Client: The target is an LprI family lysozyme inhibitor from Mucilaginibacter.

Target sequence: MKNFLLPILLLVTATVFAQKTDYPKEVTPEIAKKINAKIENEIPALLVKLEKNNRERTDKFDEGIKFGVDTFKIERYFEEYMKVDYSTAGKESACNQAADKYDALMNRYYKLLMAKLKPKDRPSLIAAQRSWIAFRDNESKLFDVLCKDAYSGGGTKENIAMADHYYTLVKERTLKLFEYYAGLYN

Starting minibinder: MSEEERERKERLRKILKALGPTYRALSQAEFELIVAEDDPEALERVREAKRAVISAMQRVVRRIEQ

Co-folded model of the target and the binder:
Amino acid sequence: MKNFLLPILLLVTATVFAQKTDYPKEVTPEIAKKINAKIENEIPALLVKLEKNNRERTDKFDEGIKFGVDTFKIERYFEEYMKVDYSTAGKESACNQAADKYDALMNRYYKLLMAKLKPKDRPSLIAAQRSWIAFRDNESKLFDVLCKDAYSGGGTKENIAMADHYYTLVKERTLKLFEYYAGLYN
Amino acid sequence: MSEEERERKERLRKILKALGPTYRALSQAEFELIVAEDDPEALERVREAKRAVISAMQRVVRRIEQ
Repeated sequence: MKNFLLPILLLVTATVFAQKTDYPKEVTPEIAKKINAKIENEIPALLVKLEKNNRERTDKFDEGIKFGVDTFKIERYFEEYMKVDYSTAGKESACNQAADKYDALMNRYYKLLMAKLKPKDRPSLIAAQRSWIAFRDNESKLFDVLCKDAYSGGGTKENIAMADHYYTLVKERTLKLFEYYAGLYN
Repeated sequence: MSEEERERKERLRKILKALGPTYRALSQAEFELIVAEDDPEALERVREAKRAVISAMQRVVRRIEQ
């Protein structure tokens, strides 16, 4: 059975950028700049879609739009990065970068939630976030154990699985904090 | 794969496995600085450290593939 890498390669054509080999390429700062420019060109259409069904301009509406744009950029960059560098190293790097960006969004929505909470209620959010951090670390330790040959059966791409697992943990918490913020009555 | 190459990759993987927990510890420290709201310089230093660890991880991962 032939290796499935073949179809990706021959569309990258005869120009300097298009003169690619049958292997993944490192995402250099110049390639990253091109990826980001491509995504920026997609934002006007996204904004039309996000604004289409909203009639009131509130701080929560504006943050909802911003959240939609920010998450779109993270996921689109992840996808474009992996089209260029689909190596094991590239996949792992893409997950780590996406996790870092979601970590920043998580802290943004933590701060927005804190601003909306009355002072007497703020300790509950702080406690919940500290508990989630502890869960994150213990979950990562458990997943590392589960990736070992004794449980995975060997052949596991452990580094990719670990990076993807961490990315998922942070993304899920970010989405949850946004949901709390977006659902606030006030 | 030669014995030298296998040993090199093993060492690089040990380094990578140390960087993950390091990043998570920095993210935890960042959160506590956010809670405290009293030292924007320290917060920026921790954010810089997080970026440096991500950069180091990317470099180490690339070297494993070489």

Consultant: Every structure and outcome here is computed, and none is confirmed by experiment.

Client: Will the target be bound less tightly after the binder substitutions L16A/E32Y?

Consultant: Yes, far less tightly, the prediction says. In the parent, meaning the best design so far, L16 rests against target N159 and E32 forms a salt bridge with target R130. Both lie in the binder's first helix. Alanine shortens one side chain and tyrosine removes the other's charge. The mutant has no reliable modelled placement, so either loss could matter.

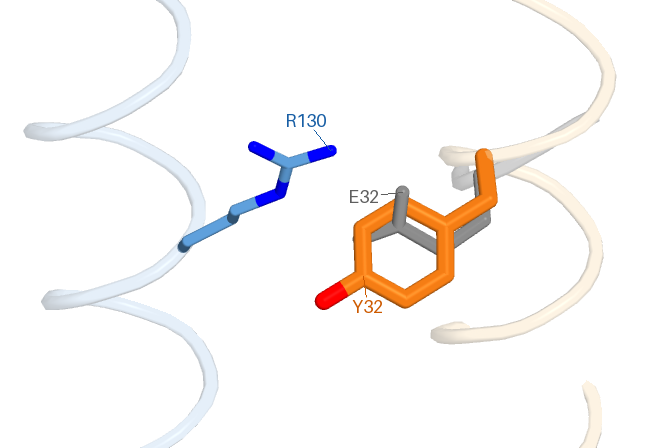
E32Y near target R130, overlaid on the parent's pose, with the old side chain gray, the new one orange and target residues blue. Only one of the repeated predictions is pictured each time, with dashes for its possible hydrogen bonds; a bond that most other predictions lack is treated as absent in the text.

Client: What do you predict for complex formation with K50L/E65S?

Consultant: It is predicted to be strongly disfavoured. In the second helix, the parent's K50 pairs with target D103, while E65 lies against target T88 and A89. Leucine cannot make that salt bridge, and serine has less reach. The mutant's position is too uncertain to read new contacts.

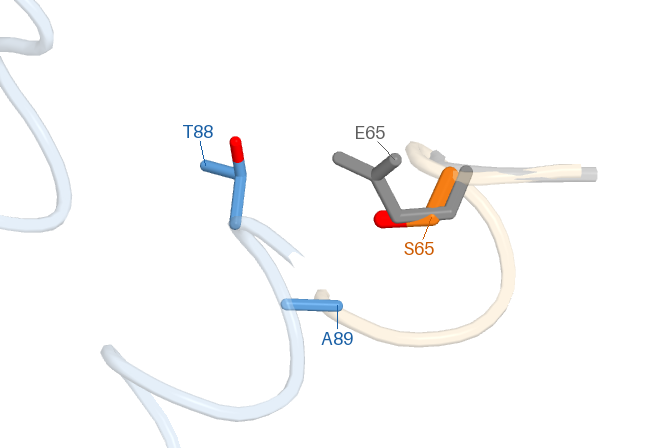
E65S overlaid on the parent's pose, beside target T88 and A89.

Client: What is the verdict on L16V/F31I/E32Y?

Consultant: Highly detrimental in the prediction, with no dependable binding arrangement. Besides shortening L16 and again removing the charge facing target R130, this replaces F31, whose ring sits against target Y110, Q129 and I133. Branched isoleucine may cover that patch poorly, but its effect isn't isolated.

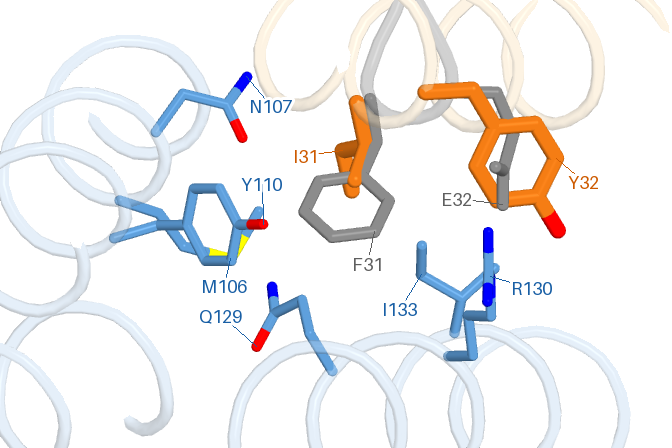
F31I/E32Y overlaid on the parent's pose, near target Y110, Q129, R130 and I133.

Client: If S27T/F31L/R62Y were the only difference from the parent, would binding stay the same?

Consultant: No, predicted binding drops sharply, and the binder finds no settled position. In the parent, S27 hydrogen-bonds to target D103, and R62 touches target E26 and pairs with target D85. Threonine keeps a hydroxyl but adds bulk, leucine lacks F31's ring, and tyrosine lacks the positive charge suited to those acids. Any could contribute.

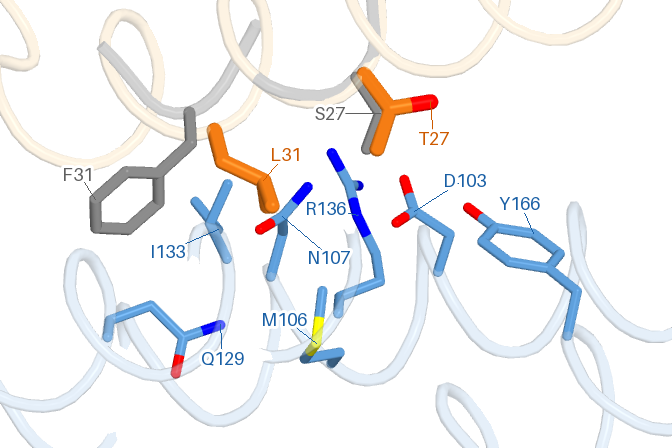
S27T/F31L overlaid on the parent's pose, with target D103, Q129 and I133.

Client: F31H/K50P/E65V would impair recognition of the target. True?

Consultant: True, predicted recognition is severely impaired, leaving no credible pose. Histidine puts a polar ring by target Y110 and I133, and valine shortens the side chain by target T88 and A89. Proline removes the charge facing target D103 and may also disrupt the second helix.

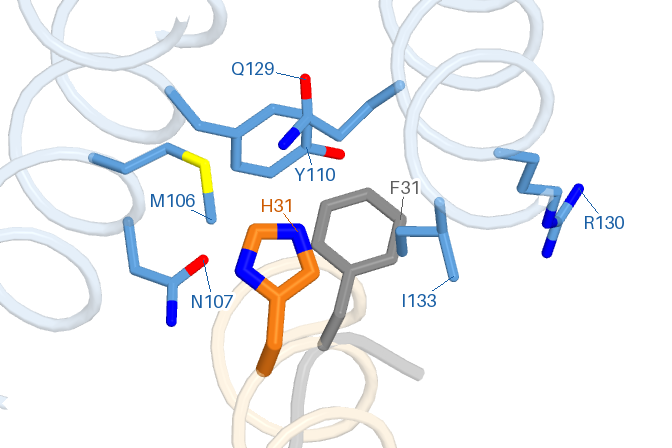
F31H overlaid on the parent's pose, among target Y110, Q129 and I133.

Client: Will I54K/R62F loosen the hold on the target?

Consultant: Yes, greatly, according to the prediction. The parent's I54 lies against target D100. Lysine might seem a good partner for that acid, but it gives up a compact hydrophobic surface, while phenylalanine cannot keep R62's salt bridge to target D85. Without a trustworthy pose, I can't tell whether lysine reaches D100.

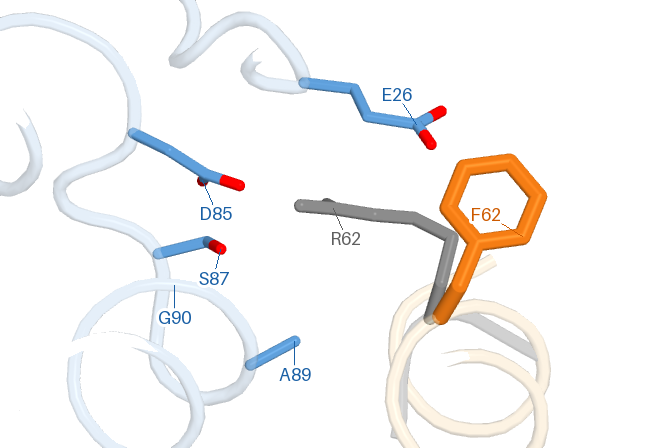
R62F overlaid on the parent's pose, near target E26 and D85.

Client: How should R51K/E65D affect complex formation?

Consultant: It is predicted to be favoured, and this mutant becomes the parent. Both sites are in the second helix. R51 has no consistent target contact, whereas K51 forms a salt bridge with target D100. The shorter D65 loses target T88, but stays against A89 and hydrogen-bonds to its backbone. Either new polar interaction could explain the gain.

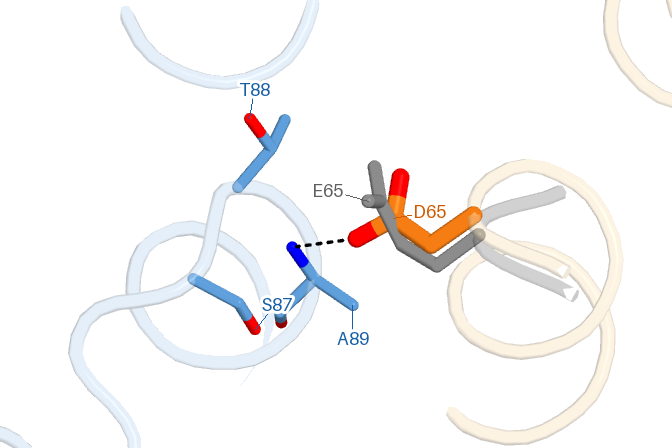
E65D beside target S87, T88 and A89.

Client: And the verdict on Q58R/V61A/D65E?

Consultant: Beneficial, as modelled, so these substitutions carry forward along with K51. Q58 lies against target Q97, whereas the longer R58 hydrogen-bonds to target Y81 and the backbone of V27, and touches S93. A61 keeps target A89 but gives up E92, which binder L16 now meets. Restoring E65 keeps contact with A89 but loses the backbone hydrogen bond, so that bond appears dispensable. Arginine's reach is a plausible source of the gain, though it isn't tested alone.

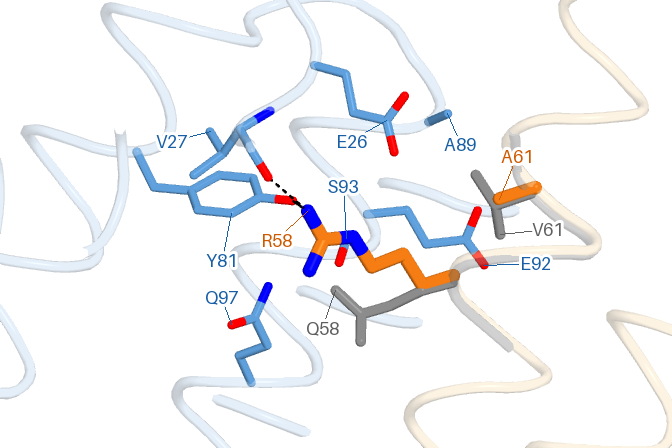
Q58R/V61A with target V27, Y81, A89, E92, S93 and Q97.

Client: With only I34F/A61R changed, would binding remain the same?

Consultant: No, it is expected to fall steeply. In the parent, I34 fits against target N107, Y110 and K111, and A61 against target A89. Both replacements are larger, so crowding is possible, but the mutant has no convincing placement to confirm it.

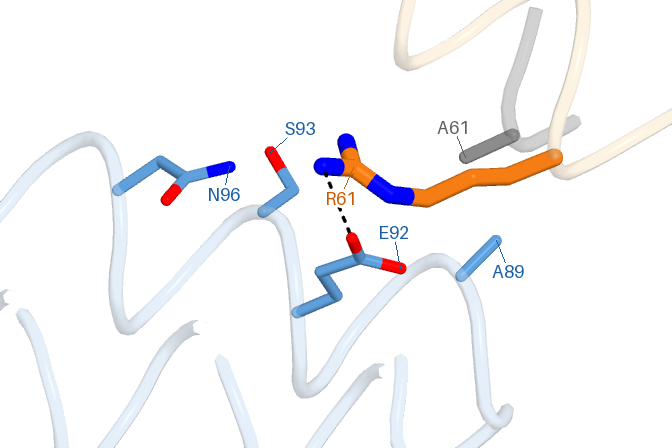
A61R near target A89, E92, S93 and N96.

Client: Is it true that R24Q/V35A/K50M would impair recognition?

Consultant: True, it is badly impaired in the prediction, and the binder adopts a different pose. The parent's R24 pairs with target D137, lies against R136 and Y166, and makes a backbone hydrogen bond with R136. Q24 instead hydrogen-bonds to target K66 and touches V69. Position 35 exchanges target I126 for a glancing contact with K111, and M50 has no steady partner in place of target D103. Removing positive charges that face acids may help dislodge the binder.

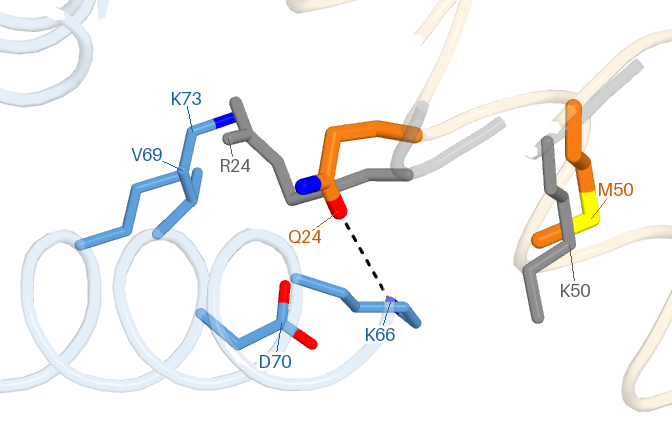
R24Q/K50M with the parent laid onto the new pose, near target K66, V69, D70 and K73.

Client: Does L16A/R24V/I34V leave the target less tightly bound?

Consultant: Yes, the predicted weakening is large. A16 loses target E92 and N159, and V24 only grazes target R136 and D137, while V34 keeps isoleucine's neighbours. Elsewhere, binder K17, S27 and V35 lose their links to target D144, D103 and I126, respectively, although K50 gains a salt bridge with target D100. Shorter side chains seem to loosen the first helix along its length.

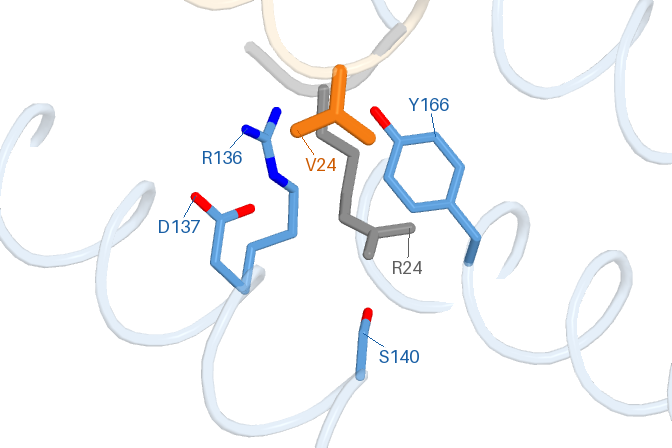
R24V beside target R136, D137, S140 and Y166.

Client: What is your prediction for complex formation with R24L/A61K?

Consultant: It is predicted to be heavily disfavoured. L24 keeps the backbone hydrogen bond and the contacts with target R136 and Y166, but cannot pair with D137. K61 touches target E92 as well as A89. Binder S27 gains a hydrogen bond to target R136, while L16, K17 and I54 lose target E92, D144 and N96, respectively. Arginine's charge at 24 seems useful despite the positive R136 nearby, though K61 may share the blame.

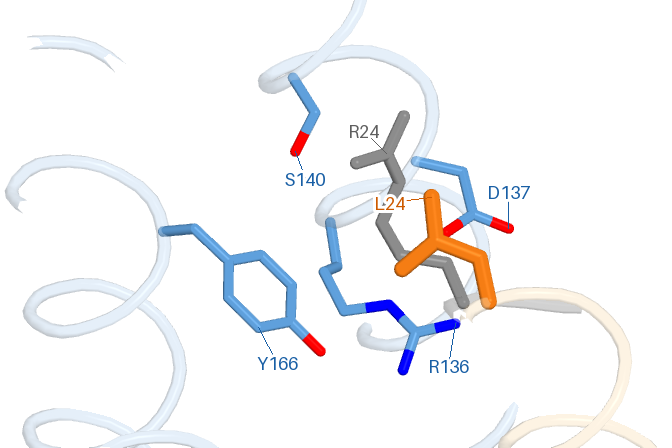
R24L with target R136, D137, S140 and Y166.

Client: Your verdict on Y23H/Q28I?

Consultant: Detrimental, by the prediction. In the first helix, H23 keeps tyrosine's hydrogen bond to target D100 but no longer reaches Y166. I28 touches target I133, as glutamine does. Binder S27 gains a hydrogen bond to target R136, and R24 is no longer near that residue's charge, but the salt bridges from R24 to target D137 and K17 to target D144 disappear. The smaller ring may let the helix shift, though I28 could too.

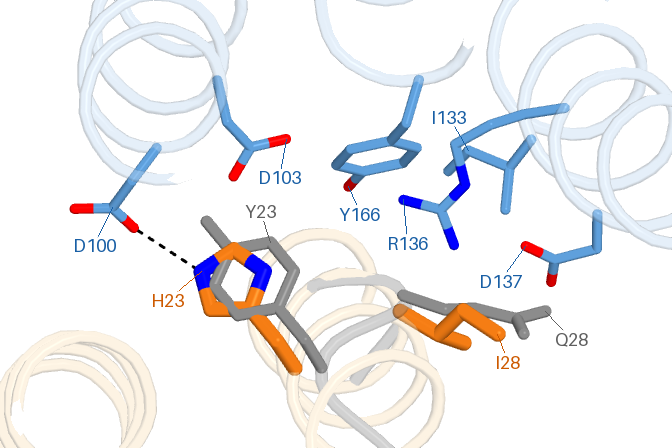
Y23H/Q28I near target D100, I133 and Y166.

Client: If Y23K/F31V/E65L were the only difference, would binding hold steady?

Consultant: No, computed binding decreases greatly, and no pose is dependable. The mutant removes the aromatic rings facing target D100 and Y166 and the Y110 patch, and puts a hydrophobic side chain by target A89. Losing that aromatic surface is a plausible cause, but remains an inference.

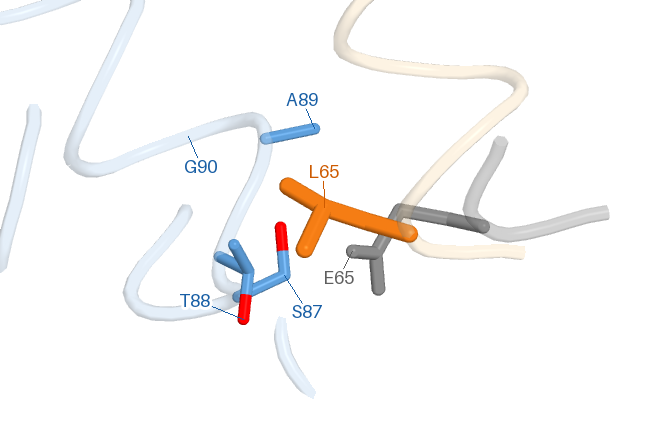
E65L overlaid on the parent's pose, beside target T88 and A89.

Client: S27G/F31W/K50E would impair recognition. True?

Consultant: True, predicted recognition suffers severely, with the binder's placement unresolved. Glycine removes the hydroxyl that bonds to target D103, and glutamate turns K50's attraction to that same acid into likely repulsion. Tryptophan remains aromatic but may be too large for F31's site.

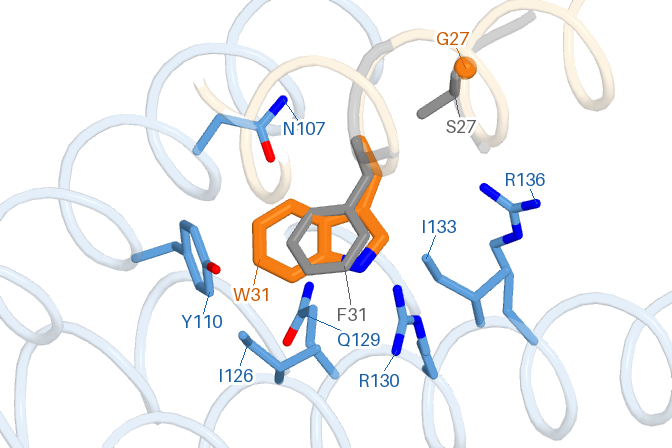
S27G/F31W overlaid on the parent's pose, near target Y110, Q129, I133 and R136.

Client: Which design comes out best overall?

Consultant: The one carrying R51K/Q58R/V61A, with glutamate restored at 65. It is predicted to bind better than the starting design, with a confidently modelled interface.

Its sequence: MSEEERERKERLRKILKALGPTYRALSQAEFELIVAEDDPEALERVREAKKAVISAMRRVARRIEQ

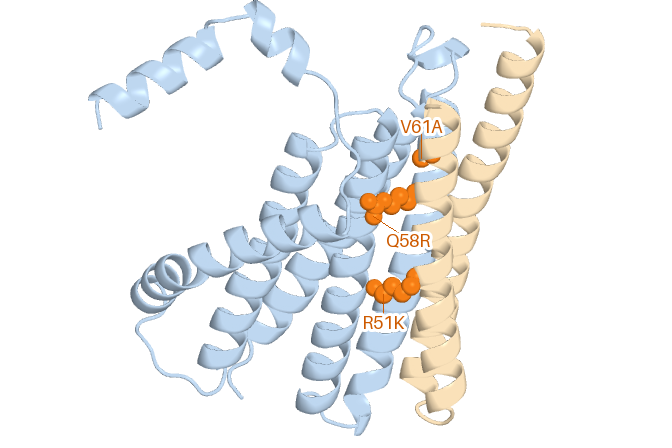
The final complex, with the target pale blue, the binder pale orange and side chains that differ from the start as orange spheres.

Client: So what does this target want from a binder?

Consultant: The predictions favour positive side chains facing its acids: binder K17 at target D144 and E158, R24 at D137, K50 at D103, K51 at D100 and R62 at D85. Binder E32 supplies the opposite charge for target R130.

They also favour keeping the first helix's hydrophobic and aromatic contacts: L16 at target E92 and N159, Y23 at D100 and Y166, and F31, I34 and V35 across Y110, I126 and I133. S27 adds a hydroxyl for target D103. On the second helix, the best design has hydrophobic I54, a long hydrogen-bond donor at 58 reaching target V27 and Y81, a small residue at 61 and an acid at 65.

They argue against replacing F31, removing the positive charge at 24, 50 or 62, shortening L16, or putting long basic residues at 61. Every mutant combines substitutions, so these preferences for individual positions remain inferences.